Designing a minibinder against the FAD assembly factor SdhE

The binder covered a largely helical surface of SdhE from Alphaproteobacteria, where nonpolar side chains lay among charged and polar ones. All structures and binding effects described here were computed, and none was measured.

Target sequence: MQDVEIYKKKLMFRAWHRGMKELDLLMGTFAQDELAGLEGDELAQFERLIDSEDNDLLNYFNGKQAVPSALAGTVFERIKAQVFTPDKYGKNL

Starting binder, 87 residues: SIEETLKKRGFSKEDRKLYKRVIKRMEKELPDFDSEKFKNFLLIGLNGMAAARKKALSKLSEEEIVKNLVENYKEFLEYVKRKEAQQ

Modelled complex:
Amino acid sequence: MQDVEIYKKKLMFRAWHRGMKELDLLMGTFAQDELAGLEGDELAQFERLIDSEDNDLLNYFNGKQAVPSALAGTVFERIKAQVFTPDKYGKNL
Amino acid sequence: SIEETLKKRGFSKEDRKLYKRVIKRMEKELPDFDSEKFKNFLLIGLNGMAAARKKALSKLSEEEIVKNLVENYKEFLEYVKRKEAQQ
Repeated sequence: MQDVEIYKKKLMFRAWHRGMKELDLLMGTFAQDELAGLEGDELAQFERLIDSEDNDLLNYFNGKQAVPSALAGTVFERIKAQVFTPDKYGKNL
Repeated sequence: SIEETLKKRGFSKEDRKLYKRVIKRMEKELPDFDSEKFKNFLLIGLNGMAAARKKALSKLSEEEIVKNLVENYKEFLEYVKRKEAQQ
């Protein structure tokens, strides 16, 4: 349990400290909102995305490059859709 | 380009026209917005919108798309300002 908390804190830091400001915001806001609740397979999905190179990750999210099967999954789709999900902005209204 | 990305994803000509109008409205509402300067932000947003529309549970009107992108841009701009001030 403590090891998972330390692991998630490291992932949170990495999410906010990318080489591109767009990725900081995309990955960091997802981590801020969701990382505490990720477990098992979804936590592993998030780490694989965090481990990806910035230019590749950018191209997956902007649609210029198809996401590899190893990175595909529910976490990738949730991060991609967060910019336009009505629930994100509806909660603040 | 944004147009080529949307074509590769199989969006209809009507949807591509919609997104073109959305970009023009963002330019009108945001005096500092330059679609070429913020191309990465814009492509991420439009690709996310495409994913949301594919789920069929989020059929956003043109007005909702513009509002969401404008608000997301303002958040992004504040983040950029904060990072530049920390330098």

At the start, the binder's third helix lay across target residues L58, F61 and N62, while its fourth ran from target F84 toward K21 and L25. Every mutation below was made in the binder, on the best design so far.

1. R9→K/N47→R was predicted to weaken binding greatly. Binder R9 had rested against target G63, and binder N47 had hydrogen-bonded to the backbone of target F61. The variant could not be placed reliably on the target. A long arginine may have suited that backbone contact poorly, but either mutation could have been responsible.

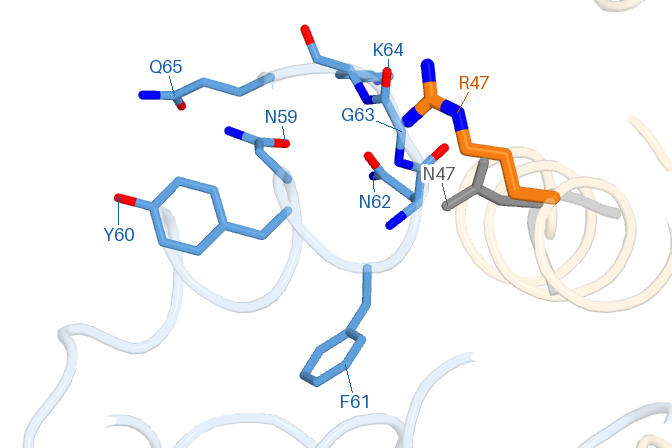
N47→R near target F61, N62 and G63, overlaid on the earlier pose, with the old side chain gray, the new one orange and target residues blue. These views use one predicted model apiece and draw its polar contacts as dashes; the text follows the consensus of the predictions, so the two can differ.

2. Scoring placed N72→K far below the best design so far. The asparagine had hydrogen-bonded to the backbone of target V83 and touched target Y89. With lysine, no dependable binding pose emerged, suggesting that a long, charged chain could not stand in for the short amide.

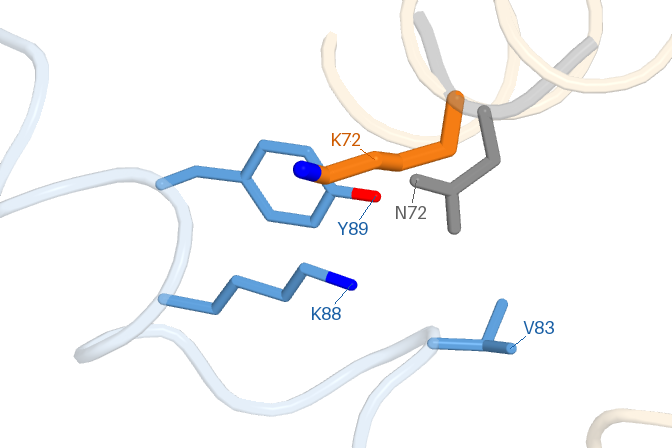
N72→K overlaid on the earlier pose, beside target V83, K88 and Y89.

3. With L69→R, the binder was expected to bind less tightly. Leucine had been one of several binder side chains around target F84. Arginine left the pose uncertain, probably because it brought charge into a nonpolar cluster.

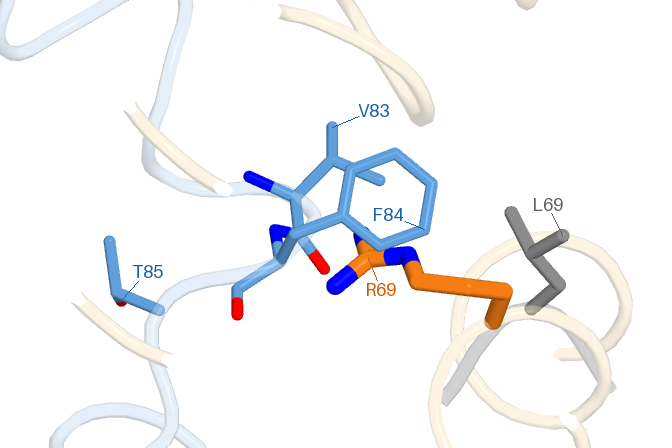
L69→R overlaid on the earlier pose, beside target V83, F84 and T85.

4. N40→D/N68→Q improved predicted binding and was carried forward. Binder N40 had touched target E22 and L58. Aspartate kept the L58 contact and added a hydrogen bond to target N62 and a salt bridge to target K64, which plausibly outweighed the like charge of nearby E22. Binder Q68 still lay against target F84, and binder Y79 gained contact with target L93. Neither mutation was tested alone.

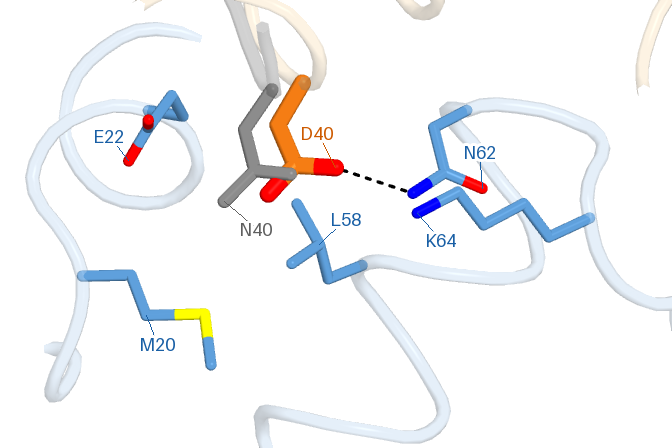
N40→D among target E22, L58, N62 and K64.

5. D40→E/A52→F scored far below the best design so far in predicted binding. Binder D40 had bonded to target N62 and K64, whereas binder A52 had made no consistent contact. The variant had no reliable pose. Glutamate's extra carbon may have misplaced the charge, or the bulky phenylalanine may have crowded the interface.

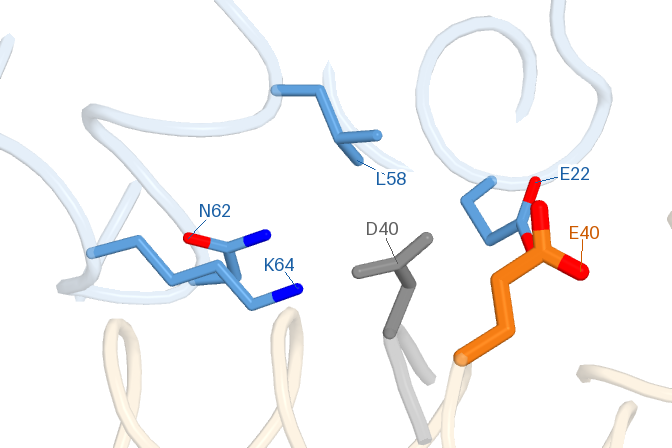
D40→E overlaid on the earlier pose, near target E22, N62 and K64.

6. With F76→R, much weaker binding was expected. The ring had lain against target K21, E22 and L25. Although arginine might have paired with E22, no convincing pose was found. This site probably needed a flat, nonpolar surface against the leucine and the carbon stems of its charged neighbors.

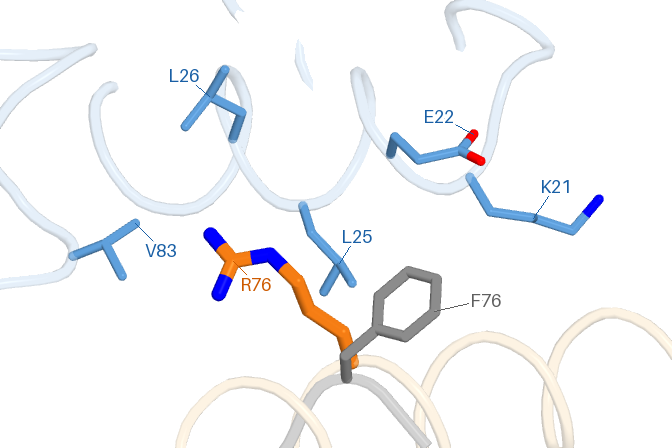
F76→R beside target K21, E22 and L25.

7. N47→T sharply weakened predicted binding. The asparagine had reached the target's backbone at F61 and touched its N62, but with threonine the binder's placement became uncertain. Threonine can also form hydrogen bonds, so its shorter, branched shape was the likelier problem.

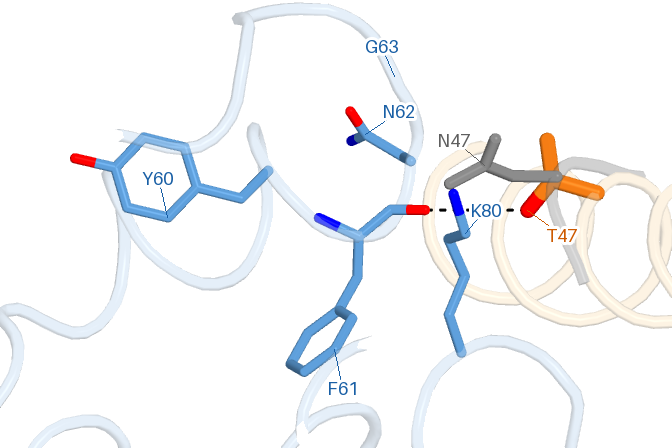
N47→T beside target F61, N62 and G63.

8. Scoring put F41→M well beneath the best design so far. Binder F41 had only grazed target E22, and methionine made fuller contact. However, binder N72 lost target Y89, and binder R82 lost its backbone hydrogen bond and packing with target L93. The ring may have helped position the binder's helices, which would explain these distant losses.

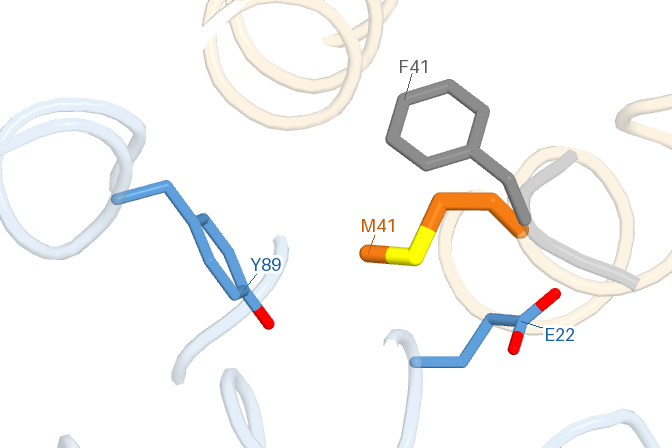
F41→M with target E22 and Y89.

9. With D40→S, the binder was expected to bind far less tightly. Serine lacked the charge that had paired with target K64 and had less reach toward target N62 and L58. No reliable pose remained. Since the uncharged starting asparagine had supported a pose, length probably mattered as well as charge.

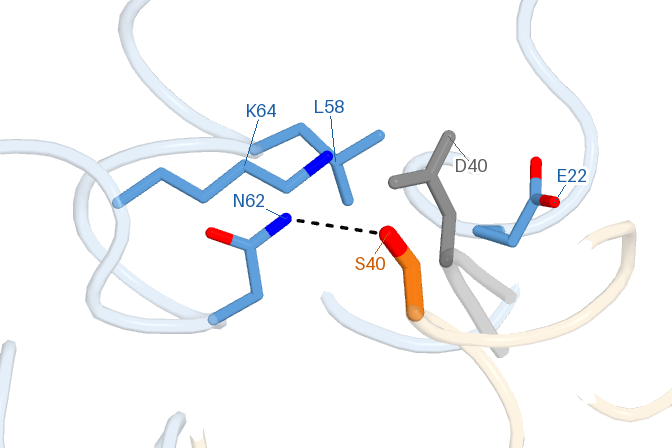
D40→S among target E22, L58, N62 and K64.

10. R9→Q/E75→I strengthened predicted binding and became the best design so far. Binder E75 had only brushed target Y89 and G90, whereas isoleucine nestled against target F84, T85, P86 and Y89, a patch plausibly better suited to a nonpolar partner. Position 9 exchanged target G63 for K64. The pose also shifted: binder K55 formed a salt bridge with target E77, and binder F41 reached target F84 as binder M49 and L60 left it. The gain could not be assigned to one mutation.

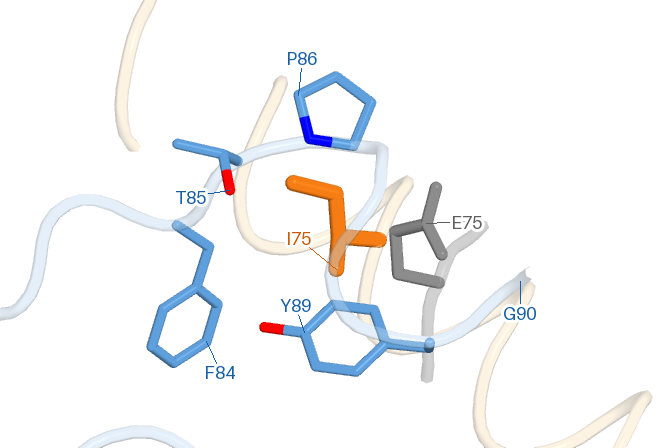
E75→I beside target F84, T85, P86 and Y89.

11. Q9→L/N72→M was ranked far below the best design so far in predicted binding. Binder Q9 had touched target K64, and binder N72 had hydrogen-bonded to the backbone of target Q82 and F84. The variant's pose was unresolved. Methionine could not make those bonds, consistent with trial 2, though the leucine may have contributed.

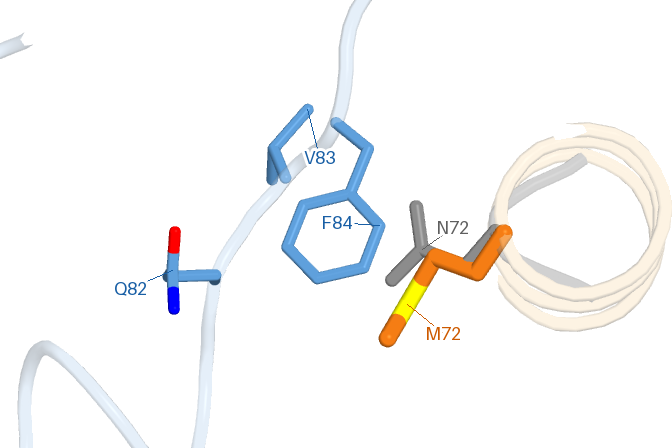
N72→M overlaid on the earlier pose, beside target Q82, V83 and F84.

12. With L43→M/I44→V, a much looser hold was expected. Binder L43 had lain against target N62, and binder I44 against target L26, F61 and N62. Both replacements were nonpolar, yet no trustworthy pose emerged. Exact shape apparently mattered at one or both positions.

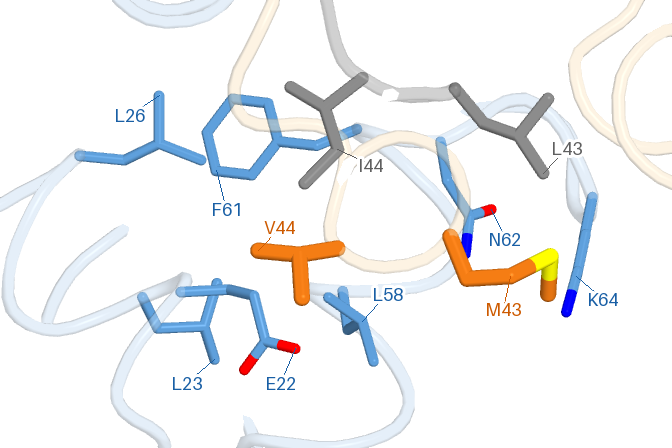
L43→M/I44→V overlaid on the earlier pose, near target L26, F61 and N62.

13. K39→Q improved predicted binding and was kept. The lysine had made no consistent contact, and in the starting design it had sat near the like charge of target K64. Glutamine hydrogen-bonded to K64, probably replacing a poor neighbor with a compatible one. The pose shifted again: binder T5 reached K64, Q9 moved to target G63, and I44 gained target E22, while binder F41 lost target E22 and F84.

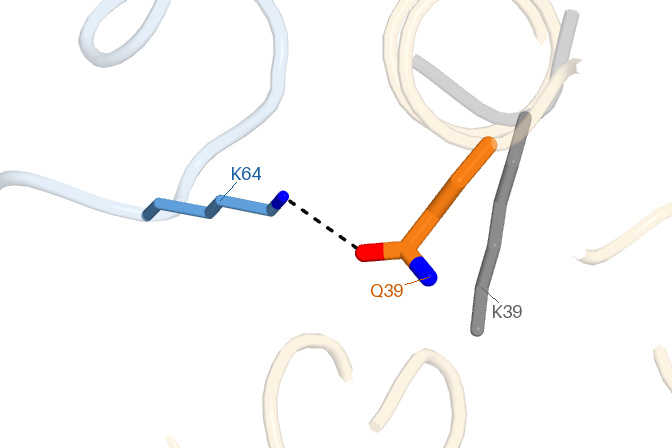
K39→Q beside target K64.

14. Scoring placed G48→A/F76→Y far under the best design so far. Alanine turned glycine's glancing contact into packing against target K80 and F84. Tyrosine kept the ring's contacts and added a hydrogen bond to target E22. Yet binder Q39 lost its bond to target K64, and binder A51 lost target K80 and A81. Either added group may have nudged the binder out of its fit.

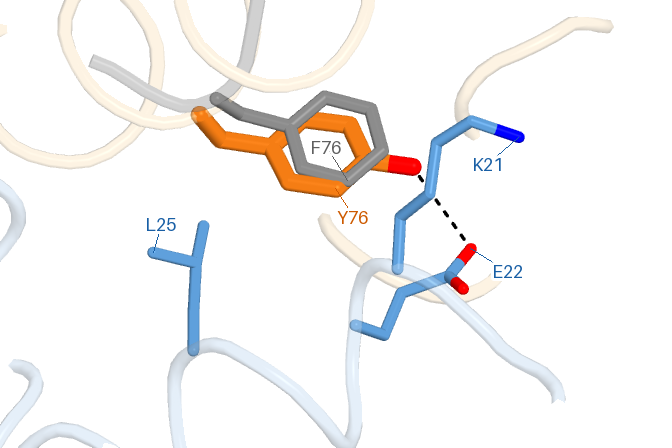
F76→Y beside target K21, E22 and L25.

15. With E71→M/N72→K, the binder was expected to bind much less tightly. Binder E71 had lacked a lasting contact, while binder N72 had bonded to the backbone of target V83 and touched target Y89. No reliable pose was found. Lysine alone had done the same in trial 2, making it the likely cause.

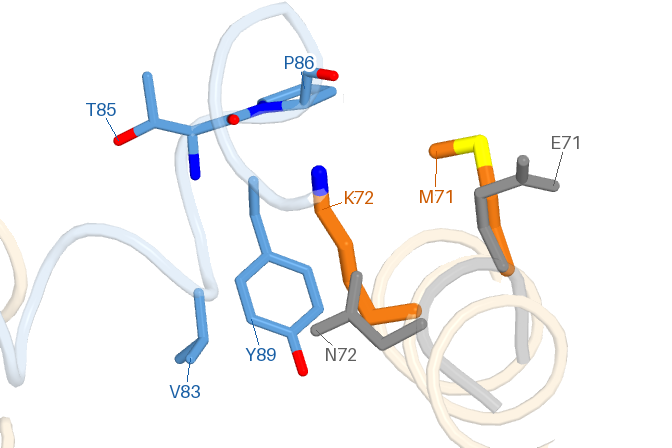
E71→M/N72→K overlaid on the earlier pose, near target V83, P86 and Y89.

16. N47→F/I65→V weakened predicted binding. Phenylalanine lay against target N62 and G63 but gave up asparagine's hydrogen bond to the N62 backbone. The smaller valine lost target F84, as did binder M49 and L60, which had regained it. New contacts from binder E71 and I75 to target P86 apparently did not compensate, and either mutation may have caused the decline.

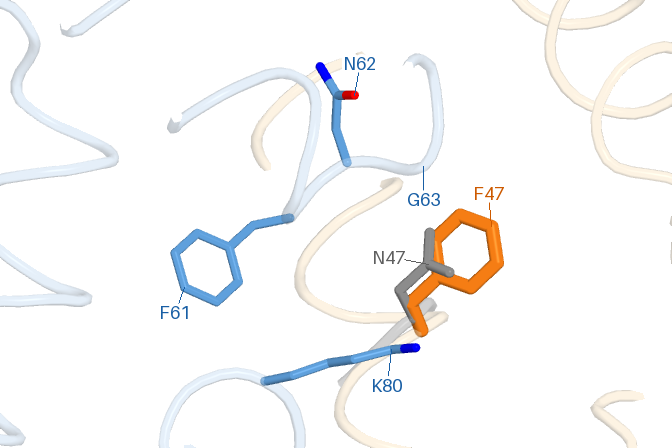
N47→F beside target F61, N62 and G63.

17. G48→A/I75→L scored far below the best design so far in predicted binding. Alanine again met target K80 and F84, while leucine only skimmed target Y89, where isoleucine had packed. Binder T5 and Q39 lost target K64, and binder N47 lost its backbone bond. The resemblance to trial 14 suggested little room at position 48, although G48→A was never tested alone.

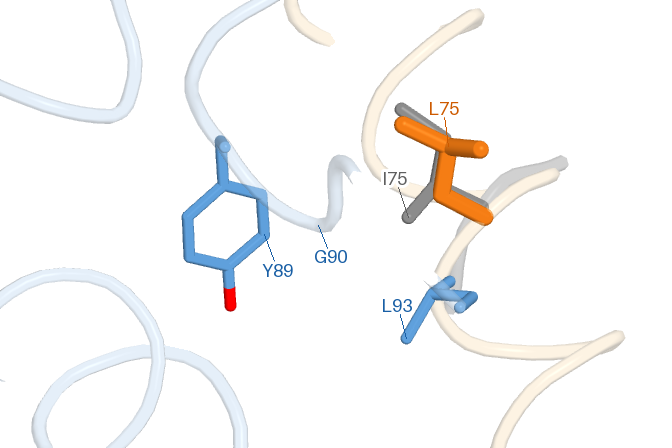
I75→L beside target Y89, G90 and L93.

18. With A51→S/R82→K, far weaker binding was expected. Serine traded alanine's packing against target K80 and A81 for a hydrogen bond to target E77. Lysine kept arginine's bond to the backbone of target L93 but lost the packing there, and binder N47 gained a bond to the backbone of target F61. Lost packing may have outweighed the new bonds, though the contacts did not clearly explain so large a drop.

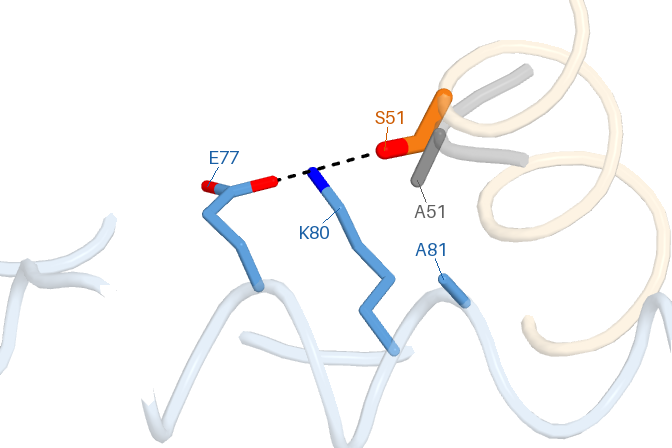
A51→S beside target E77, K80 and A81.

The best design overall came from trial 13 and carried R9→Q/K39→Q/N40→D/N68→Q/E75→I. It was predicted to bind far better than the start, with a confidently modelled interface.

Final binder: SIEETLKKQGFSKEDRKLYKRVIKRMEKELPDFDSEKFQDFLLIGLNGMAAARKKALSKLSEEEIVKQLVENYKIFLEYVKRKEAQQ

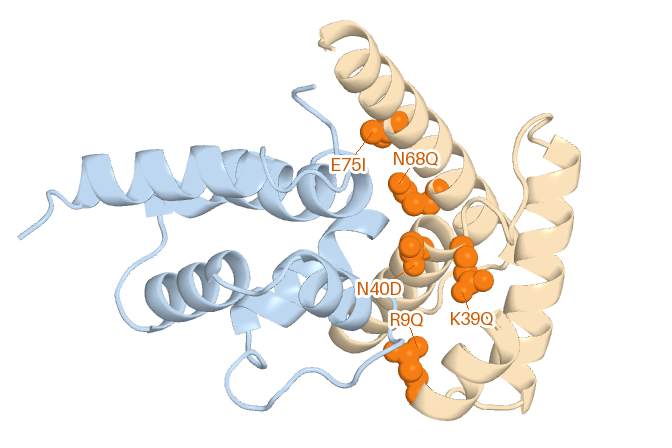
The whole final complex, with the target pale blue, the binder pale orange and side chains that differ from the start as orange spheres.

Against this target, the predictions favored nonpolar binder side chains around target F84, notably L69 and I65, along with I44 against target L26 and F61, and I75 against target Y89. Binder F76 and Y79 supplied aromatic cover for target K21 and L25. Near target K64, the favored partners were aspartate at binder position 40 and glutamine at 39, while asparagines at 47 and 72 anchored the binder to the target's backbone. The predictions argued against replacing those asparagines or F41, putting positive charge at 39, 69 or 76, and, less certainly, enlarging G48 or making A51 polar. A new local contact was rarely worth disturbing the fit elsewhere.